# Side-chain swaps in a nanobody against an anti-sigma factor antagonist

The surface this nanobody covers is mostly helical, with adjoining loops and a little strand, and it mixes hydrophobic side chains with acidic and polar ones. It belongs to an anti-sigma factor antagonist from Kibdelosporangium phytohabitans. All structures and outcomes here are computed, and none has experimental support.

Target: MKQLLRIAAGQVRAAWVLSVAGEIDLSTVDQLDKAVVAAVNEAAGGLVVLDLTEVTFLSSNGMASLLQGNELAATAGIDVRVVVAASGAVRRALEITGLMEFLAIYPTLSDALTL

Starting nanobody: QVQLQESGGGLVMTGGSLRLSCAVSGRIDGFFVFAWFRQAPGKEREFVSGMTLLRDLTYSADSVKDRFTISRDKTKNTVYLQMNSLKPEDTAVYYCAARPVSRGRTGSARERDYYWGQGTQVTVSS

In silico complex, binder last:
């Protein structure tokens, strides 16, 4: 049975990285919420990276989840960086909704891990 | 424009419980984050617990998780901090804080990003 959303977590250099693959919608968004809260708890170096490069669909519920997780982490003193490919449906969705202005967006994981 | 008033502080014995309240006045929508901070004598103000309003997502600092719970009552426009199993090291002035989500800001939130209450003293005795 194929899962709609898959999330892997691990330390990469100074960052706790969540690698997210699949679809983020109403049926899967709670899984993302839980993963982000857990990542904030695990981020000993103060940095969480959300790697969305393997995300194939991002609903309005998913976008609300990203915003809320980002702001909760910020309140807790944790920096969040979000990896979204330079083009594609996910990037376009974030641009159309204006969410790009609320998130620290990077085109590659390598870029997000620098500094 | 947003005002916060804490209440519920006081003296409590080790192992006891206390509930702090934060009355919120002014214009609040789902694009706010609420948090409790505390400052012990001679120390920097530190994060205790926070929540977002759109999805009611919460997070608490490791030092207080499983003992402290943030919550809100939407009908009373009030945010709470339930503090259980209190320890002397929890002694501090507790501050309620609210922050609007704003564009162009990245990284962790700064003190200037928040509206602050005046604080309420919690003293935990042995």
């Amino acid at each position: 049975m194929k899962q709609l959303l898959r999330i892997a977590a691990g330390q990469v250099r100074a960052a706790w990285v969540l690698s997210v693959a699949g679809e983020i919608d109403l049926s899967t968004v709670d899984q993302l919420d839980k993963a982000v809260v857990a990542a904030v708890n695990e981020a000993a170096g103060g940095l969480v990276v959300l790697d969305l490069t393997e995300v194939t669909f991002l609903s309005s519920n998913g976008m609300a989840s990203l915003l809320q997780g980002n702001e909760l982490a910020a309140t807790a003193g944790i920096d969040v960086r979000v990896v979204v490919a330079a083009s594609g449906a996910v990037r376009r969705a974030l641009e159309i909704t204006g969410l790009m202005e609320f998130l620290a967006i990077y085109p590659t994981l390598s870029d997000a891990l620098t500094l | 424009q947003v005002q916060l008033q804490e209440s519920g502080g006081g003296l409590v014995m080790t192992g006891g419980s206390l509930r702090l309240s934060c009355a919120v006045s002014g214009r609040i929508d789902g694009f706010f984050v609420f948090a409790w901070f505390r400052q012990a004598p001679g120390k920097e103000r530190e994060f205790v617990s926070g929540m977002t309003l759109l999805r009611d997502l919460t997070y608490s600092a490791d030092s207080v998780k499983d003992r402290f719970t943030i919550s809100r009552d939407k009908t009373k426009n009030t945010v709470y901090l339930q503090m259980n199993s209190l320890k002397p090291e929890d002694t501090a002035v507790y501050y309620c804080a609210a922050r609007p989500v704003s564009r162009g800001r990245t990284g962790s939130a700064r003190e200037r990003d928040y509206y602050w209450g005046q604080g309420t003293q919690v003293t935990v005795s042995s």

Numbering runs sequentially along each chain, without an antibody scheme. Every swap is in the binder, and each variant is built on and compared with the incumbent, the best design so far.

## V101P

Would you expect V101P, in CDR3, to loosen the binder's hold?

Prediction: No, it tightens it. Valine lies against the target's Glu71 and Phe102. Proline keeps those contacts and adds Leu67, while binder Gly30 gains a backbone hydrogen bond to target Gln68. The compact ring may suit this largely hydrophobic spot and steady the loop. This variant becomes the incumbent.

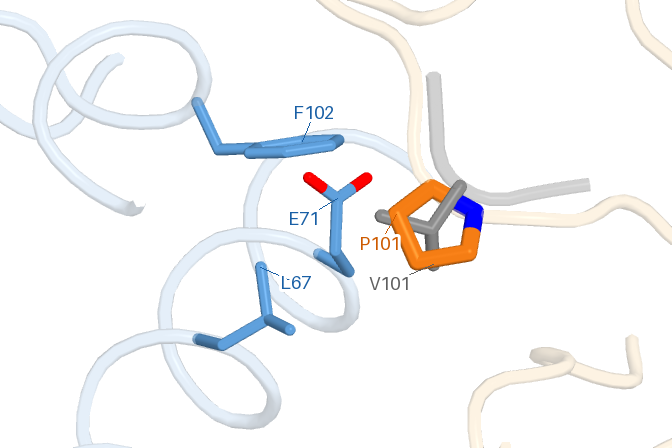
V101P beside target Leu67, Glu71 and Phe102, with the old side chain gray, the new one orange and target residues blue. Dashes in these pictures mark polar contacts in a single prediction; the text goes by what most predictions agree on, which may be fewer bonds.

## R55Y

Does R55Y, in CDR2, improve complementarity with the target?

Prediction: No, binding worsens. Arginine forms salt bridges with target Asp30 and Asp33. Tyrosine hydrogen-bonds to Asn61 and rests on Ser65, but its neutral ring leaves the aspartates without that partner, which probably explains the loss. Arg55 stays.

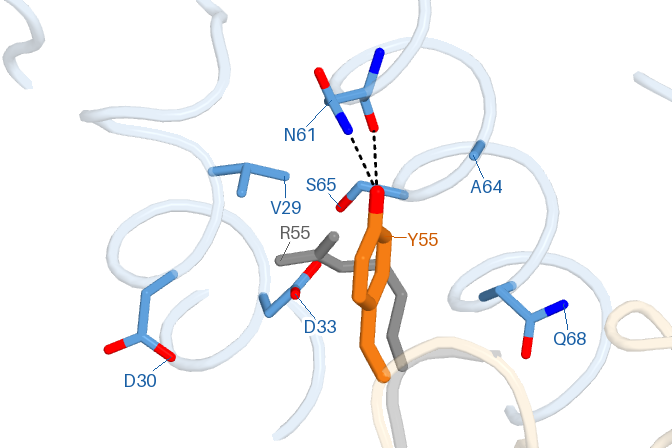
R55Y with target residues including Asp30, Asp33, Asn61 and Ser65.

## P101E, T106V and Y114S

Do these CDR3 swaps leave affinity intact?

Prediction: No, affinity drops sharply. Glutamate loses proline's contacts with target Leu67, Glu71 and Phe102. Valine settles against target Ala104, and serine gives up tyrosine's faint touch on Thr75. Repulsion from Glu71 is plausible, but no swap is isolated. The incumbent stands.

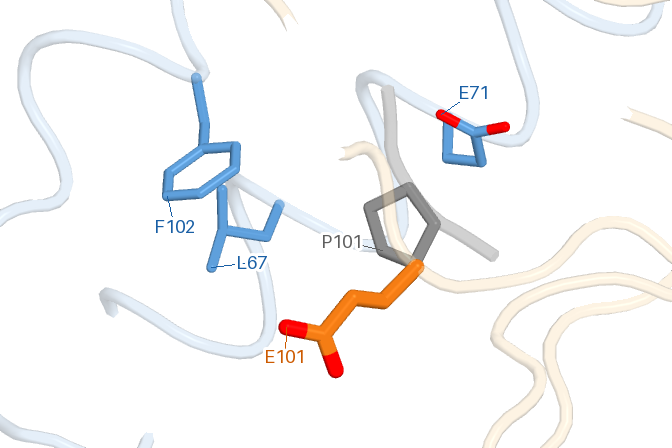
P101E near target Leu67, Glu71 and Phe102.

## G50D, T58D and R99T

Would G50D and T58D in CDR2, with R99T in CDR3, likely compromise the hold?

Prediction: Yes, severely, and no reliable bound arrangement emerges. In the incumbent, Arg99 forms a salt bridge with target Glu71 and hydrogen-bonds to Thr75, while Gly50 and Thr58 graze target Leu72. Removing the cation or adding acids near a leucine could each hurt. None is kept.

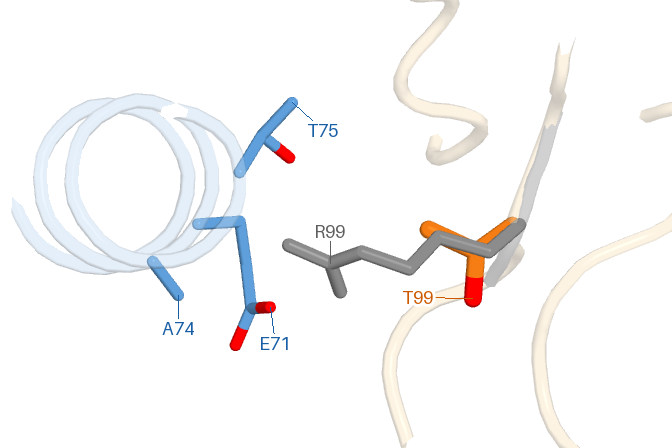
R99T near target Glu71, Ala74 and Thr75, with the variant laid onto the earlier design's pose.

## I28T, L54P and G107T

Would you expect these swaps, one in each CDR, to loosen the hold?

Prediction: No, the hold is about the same. Position 28 has no lasting target contact either way. Pro54 trades a backbone hydrogen bond to target Gln68 for packing, and Thr107 loses glycine's bond to Asp79. Binder Phe31 and Thr52 gain contacts with Gln68, perhaps compensating. The incumbent stays.

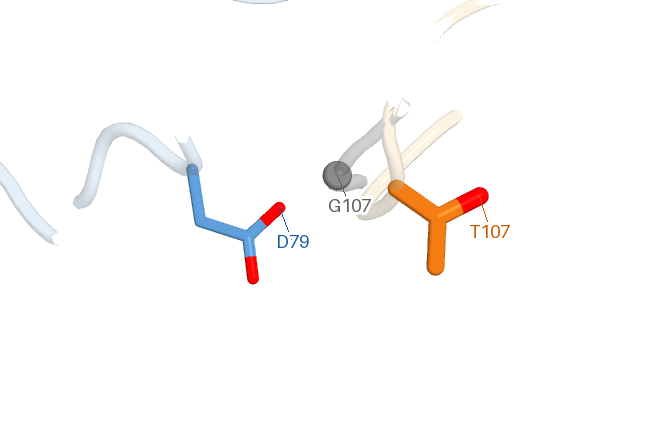
G107T beside target Asp79.

## T52R, G107D and S108T

Does T52R in CDR2, with G107D and S108T in CDR3, improve complementarity?

Prediction: No, binding is far worse, and the binder cannot be placed with confidence. Previously, Thr52 fits against target Gln68 and Leu72, Gly107 bonds to Asp79, and Ser108 meets Gly77. Arginine may crowd its site and aspartate may repel Asp79, but these effects cannot be separated. All are dropped.

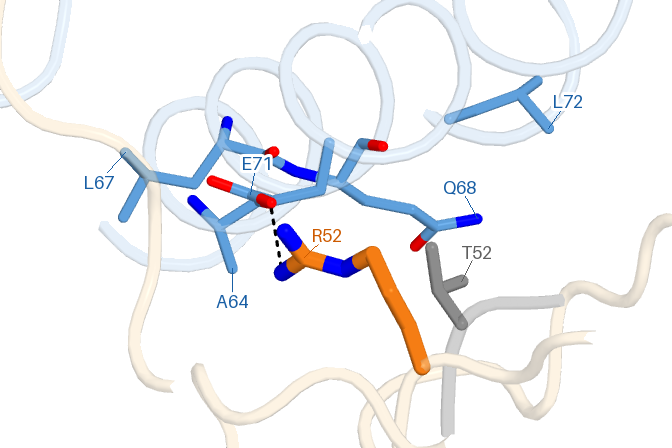
T52R among target residues including Gln68, Glu71 and Leu72.

## I28T

Does I28T alone, in CDR1, leave affinity intact?

Prediction: No, affinity falls steeply. Neither side chain holds a target contact, so the effect appears indirect. Binder Gly30, Phe31 and Val33 lose contacts with target Gln68, Leu67 and Glu71 respectively, and binder Phe32 takes up that surface. Isoleucine may support the loop's shape, though the contacts do not explain why threonine is tolerated alongside L54P and G107T. Ile28 stays.

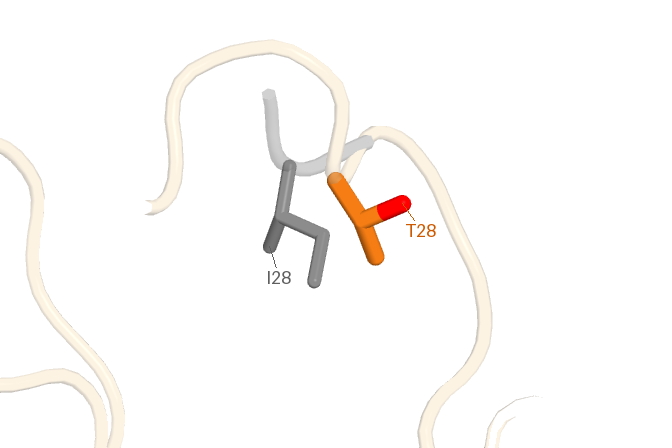
I28T, with no target residue close enough to be drawn.

## L53F, D56F and Y59L

Would these CDR2 swaps likely compromise the hold?

Prediction: Unlikely; the hold would probably tighten. Leu59 keeps tyrosine's contacts with target Val40 and Leu72 but drops Asn41 and Ala76. Position 53 still only skims target Gln68, and Phe56 has no stable contact. Leucine may suit its aliphatic neighbours, or losing an acid may help against an acidic surface, but the credit belongs to the set. It becomes the incumbent.

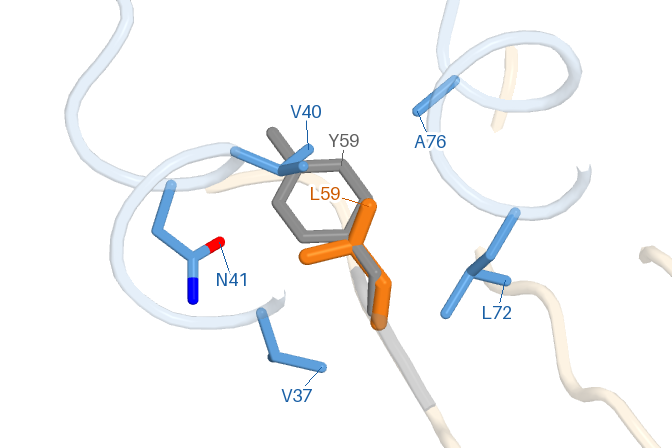
Y59L with target Val37, Val40, Asn41, Leu72 and Ala76.

## R55K, T106Y and Y114F

Would you expect R55K in CDR2, with T106Y and Y114F in CDR3, to loosen the hold?

Prediction: No, the hold is essentially unchanged. Lysine retains the salt bridges to target Asp30 and Asp33, though it packs less widely than arginine. Tyr106 spreads across the target from Glu101 to Ala104, and Phe114 still meets Thr75. Gains and losses may cancel, and the incumbent remains.

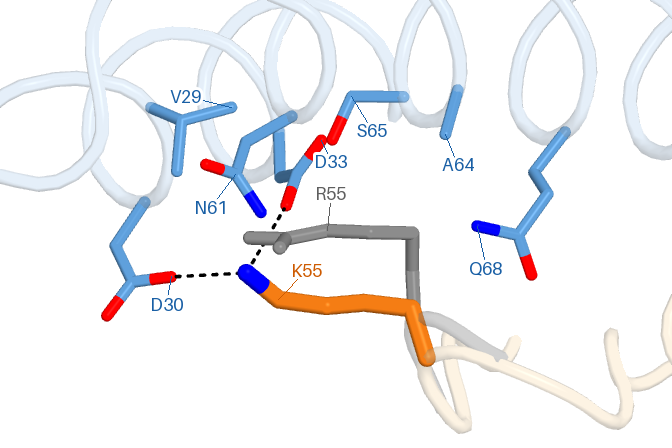
R55K with target residues including Asp30, Asp33 and Gln68.

## G30S, L54P and L59Y

Does G30S in CDR1, with L54P and L59Y in CDR2, improve complementarity?

Prediction: No, binding worsens greatly. Tyr59 recovers target Asn41 and Ala76, but Ser30 and Pro54 each lose a backbone hydrogen bond to target Gln68. Glycine may permit a backbone shape that serine disfavors, although this variant cannot establish that. The set is discarded.

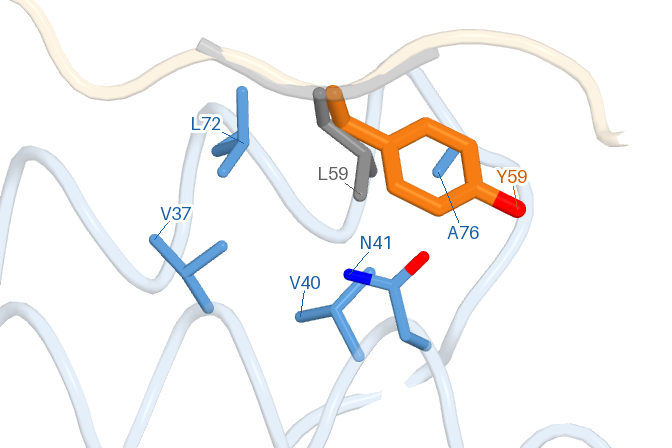
L59Y with target Val37, Val40, Asn41, Leu72 and Ala76.

## L54P

Does L54P alone, in CDR2, leave affinity intact?

Prediction: No, affinity drops. Binder positions 54 and 55 both lose backbone hydrogen bonds to target Gln68. Proline lacks an amide hydrogen and restricts the backbone, a likely cost that companion swaps may offset in the earlier, neutral combination. Leu54 stays.

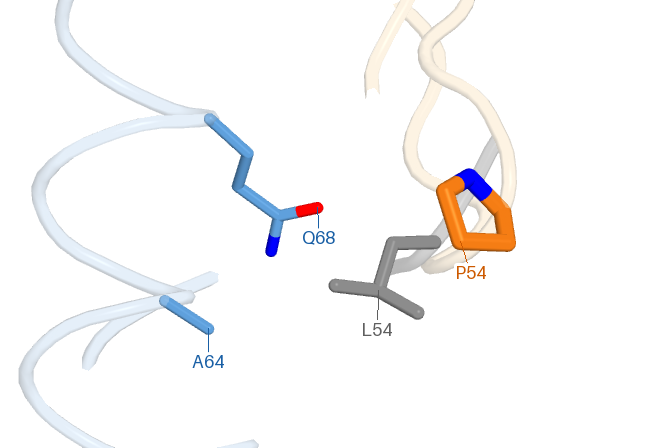
L54P near target Ala64 and Gln68.

## S102R

Would S102R, in CDR3, likely compromise the hold?

Prediction: Unlikely; the hold probably stays the same. Serine brushes target Glu71, Glu101 and Phe102, whereas arginine forms a salt bridge with Glu71. That glutamate already pairs with binder Arg99, so another cation may add little. The incumbent is retained.

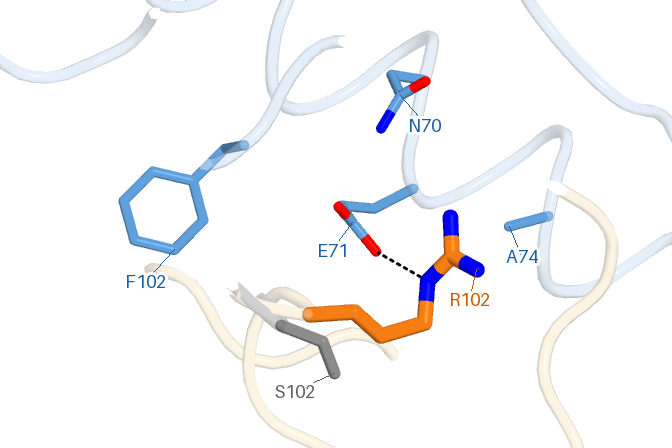
S102R with target Asn70, Glu71, Ala74 and Phe102.

## F53L, S102R and S108P

Would you expect F53L in CDR2, with S102R and S108P in CDR3, to loosen the hold?

Prediction: No, it tightens it. Pro108 gives up serine's hydrogen bond to target Gly77 and nestles against Gly77 and Asp79. Arg102 again pairs with target Glu71, and the restored Leu53 remains marginal at Gln68. Since S102R alone is neutral, loop stiffening by proline is an appealing but unproven explanation. This variant becomes the incumbent.

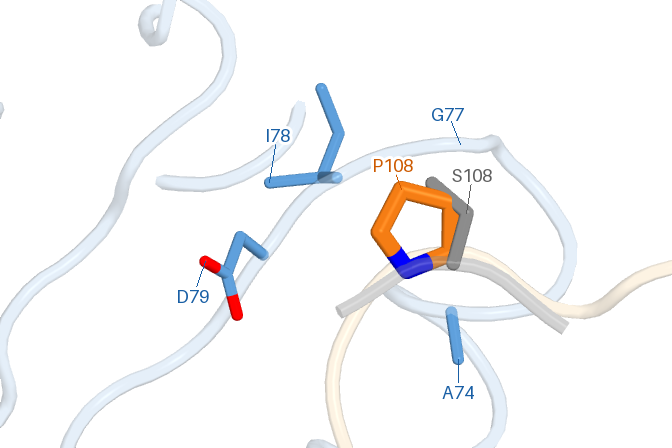
S108P with target Ala74, Gly77, Ile78 and Asp79.

## T52V, P101R and A109V

Does T52V in CDR2, with P101R and A109V in CDR3, improve complementarity?

Prediction: No, binding is much worse. Val52 adds contact with target Glu71 but cannot make threonine's hydrogen bond to Gln68. Arg101 keeps only target Phe102, and Val109 loses alanine's backbone bond to Ala74. CDR1 contacts shift too, so the damage may have several sources. None is adopted.

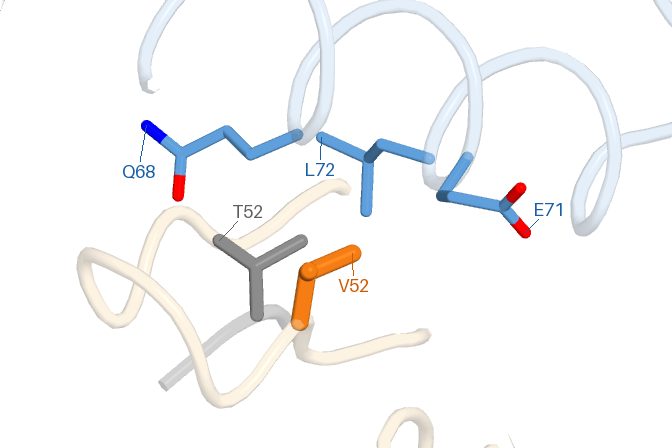
T52V beside target Gln68, Glu71 and Leu72.

## P101A

Does P101A, in CDR3, leave affinity intact?

Prediction: Yes, affinity is about the same. Alanine still meets target Glu71 and Phe102 but loses Leu67. In this background, compactness may matter more than the ring or the Leu67 contact. Pro101 stays.

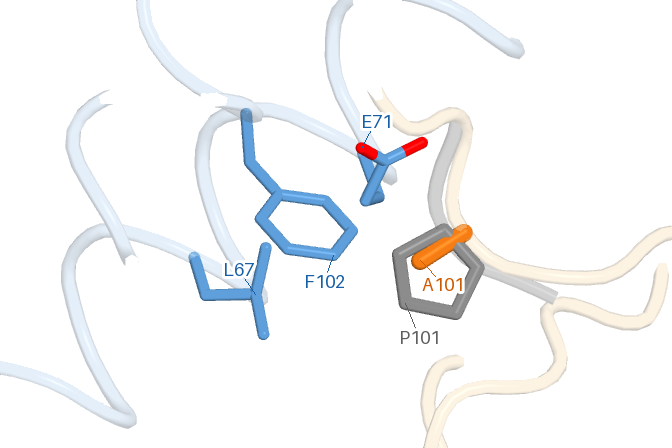
P101A near target Leu67, Glu71 and Phe102.

## What this target wants

The best design is the incumbent made with F53L, S102R and S108P. It differs from the start by D56F, Y59L, V101P, S102R and S108P, and is predicted to bind far better, with a confidently modelled interface.

Final nanobody: QVQLQESGGGLVMTGGSLRLSCAVSGRIDGFFVFAWFRQAPGKEREFVSGMTLLRFLTLSADSVKDRFTISRDKTKNTVYLQMNSLKPEDTAVYYCAARPPRRGRTGPARERDYYWGQGTQVTVSS

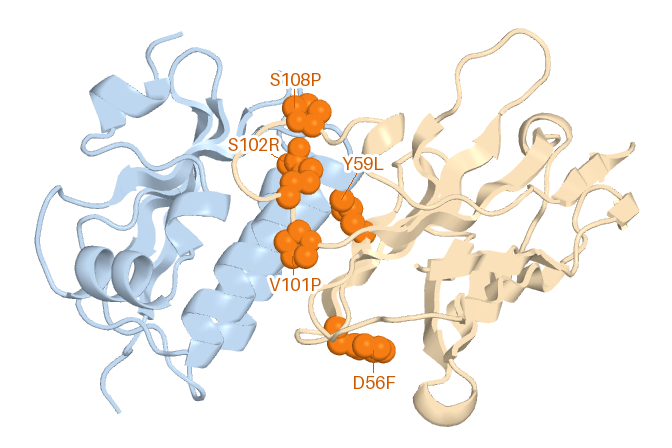
The final complex, with the target pale blue, the binder pale orange and side chains that differ from the start as orange spheres.

The predictions favor cations facing the target's acids: binder Arg55, or possibly lysine, at Asp30 and Asp33, Arg99 at Glu71, and the untested Arg103 at Glu101. They favor hydrogen bonds to target Gln68 from binder Thr52 and the backbones of Gly30, Leu54 and Arg55. Binder position 101 suits compact proline or alanine against target Glu71 and Phe102. Leu59 against target Val40 and Leu72, and Pro108 against Gly77 and Asp79, are supported only within combinations.

Taken singly, tyrosine at binder position 55, proline at 54 and threonine at 28 are predicted to weaken binding, the last without touching the target. Charged residues at 101 and new acids at 50, 58 or 107 also merit caution, though they appear only in combined swaps.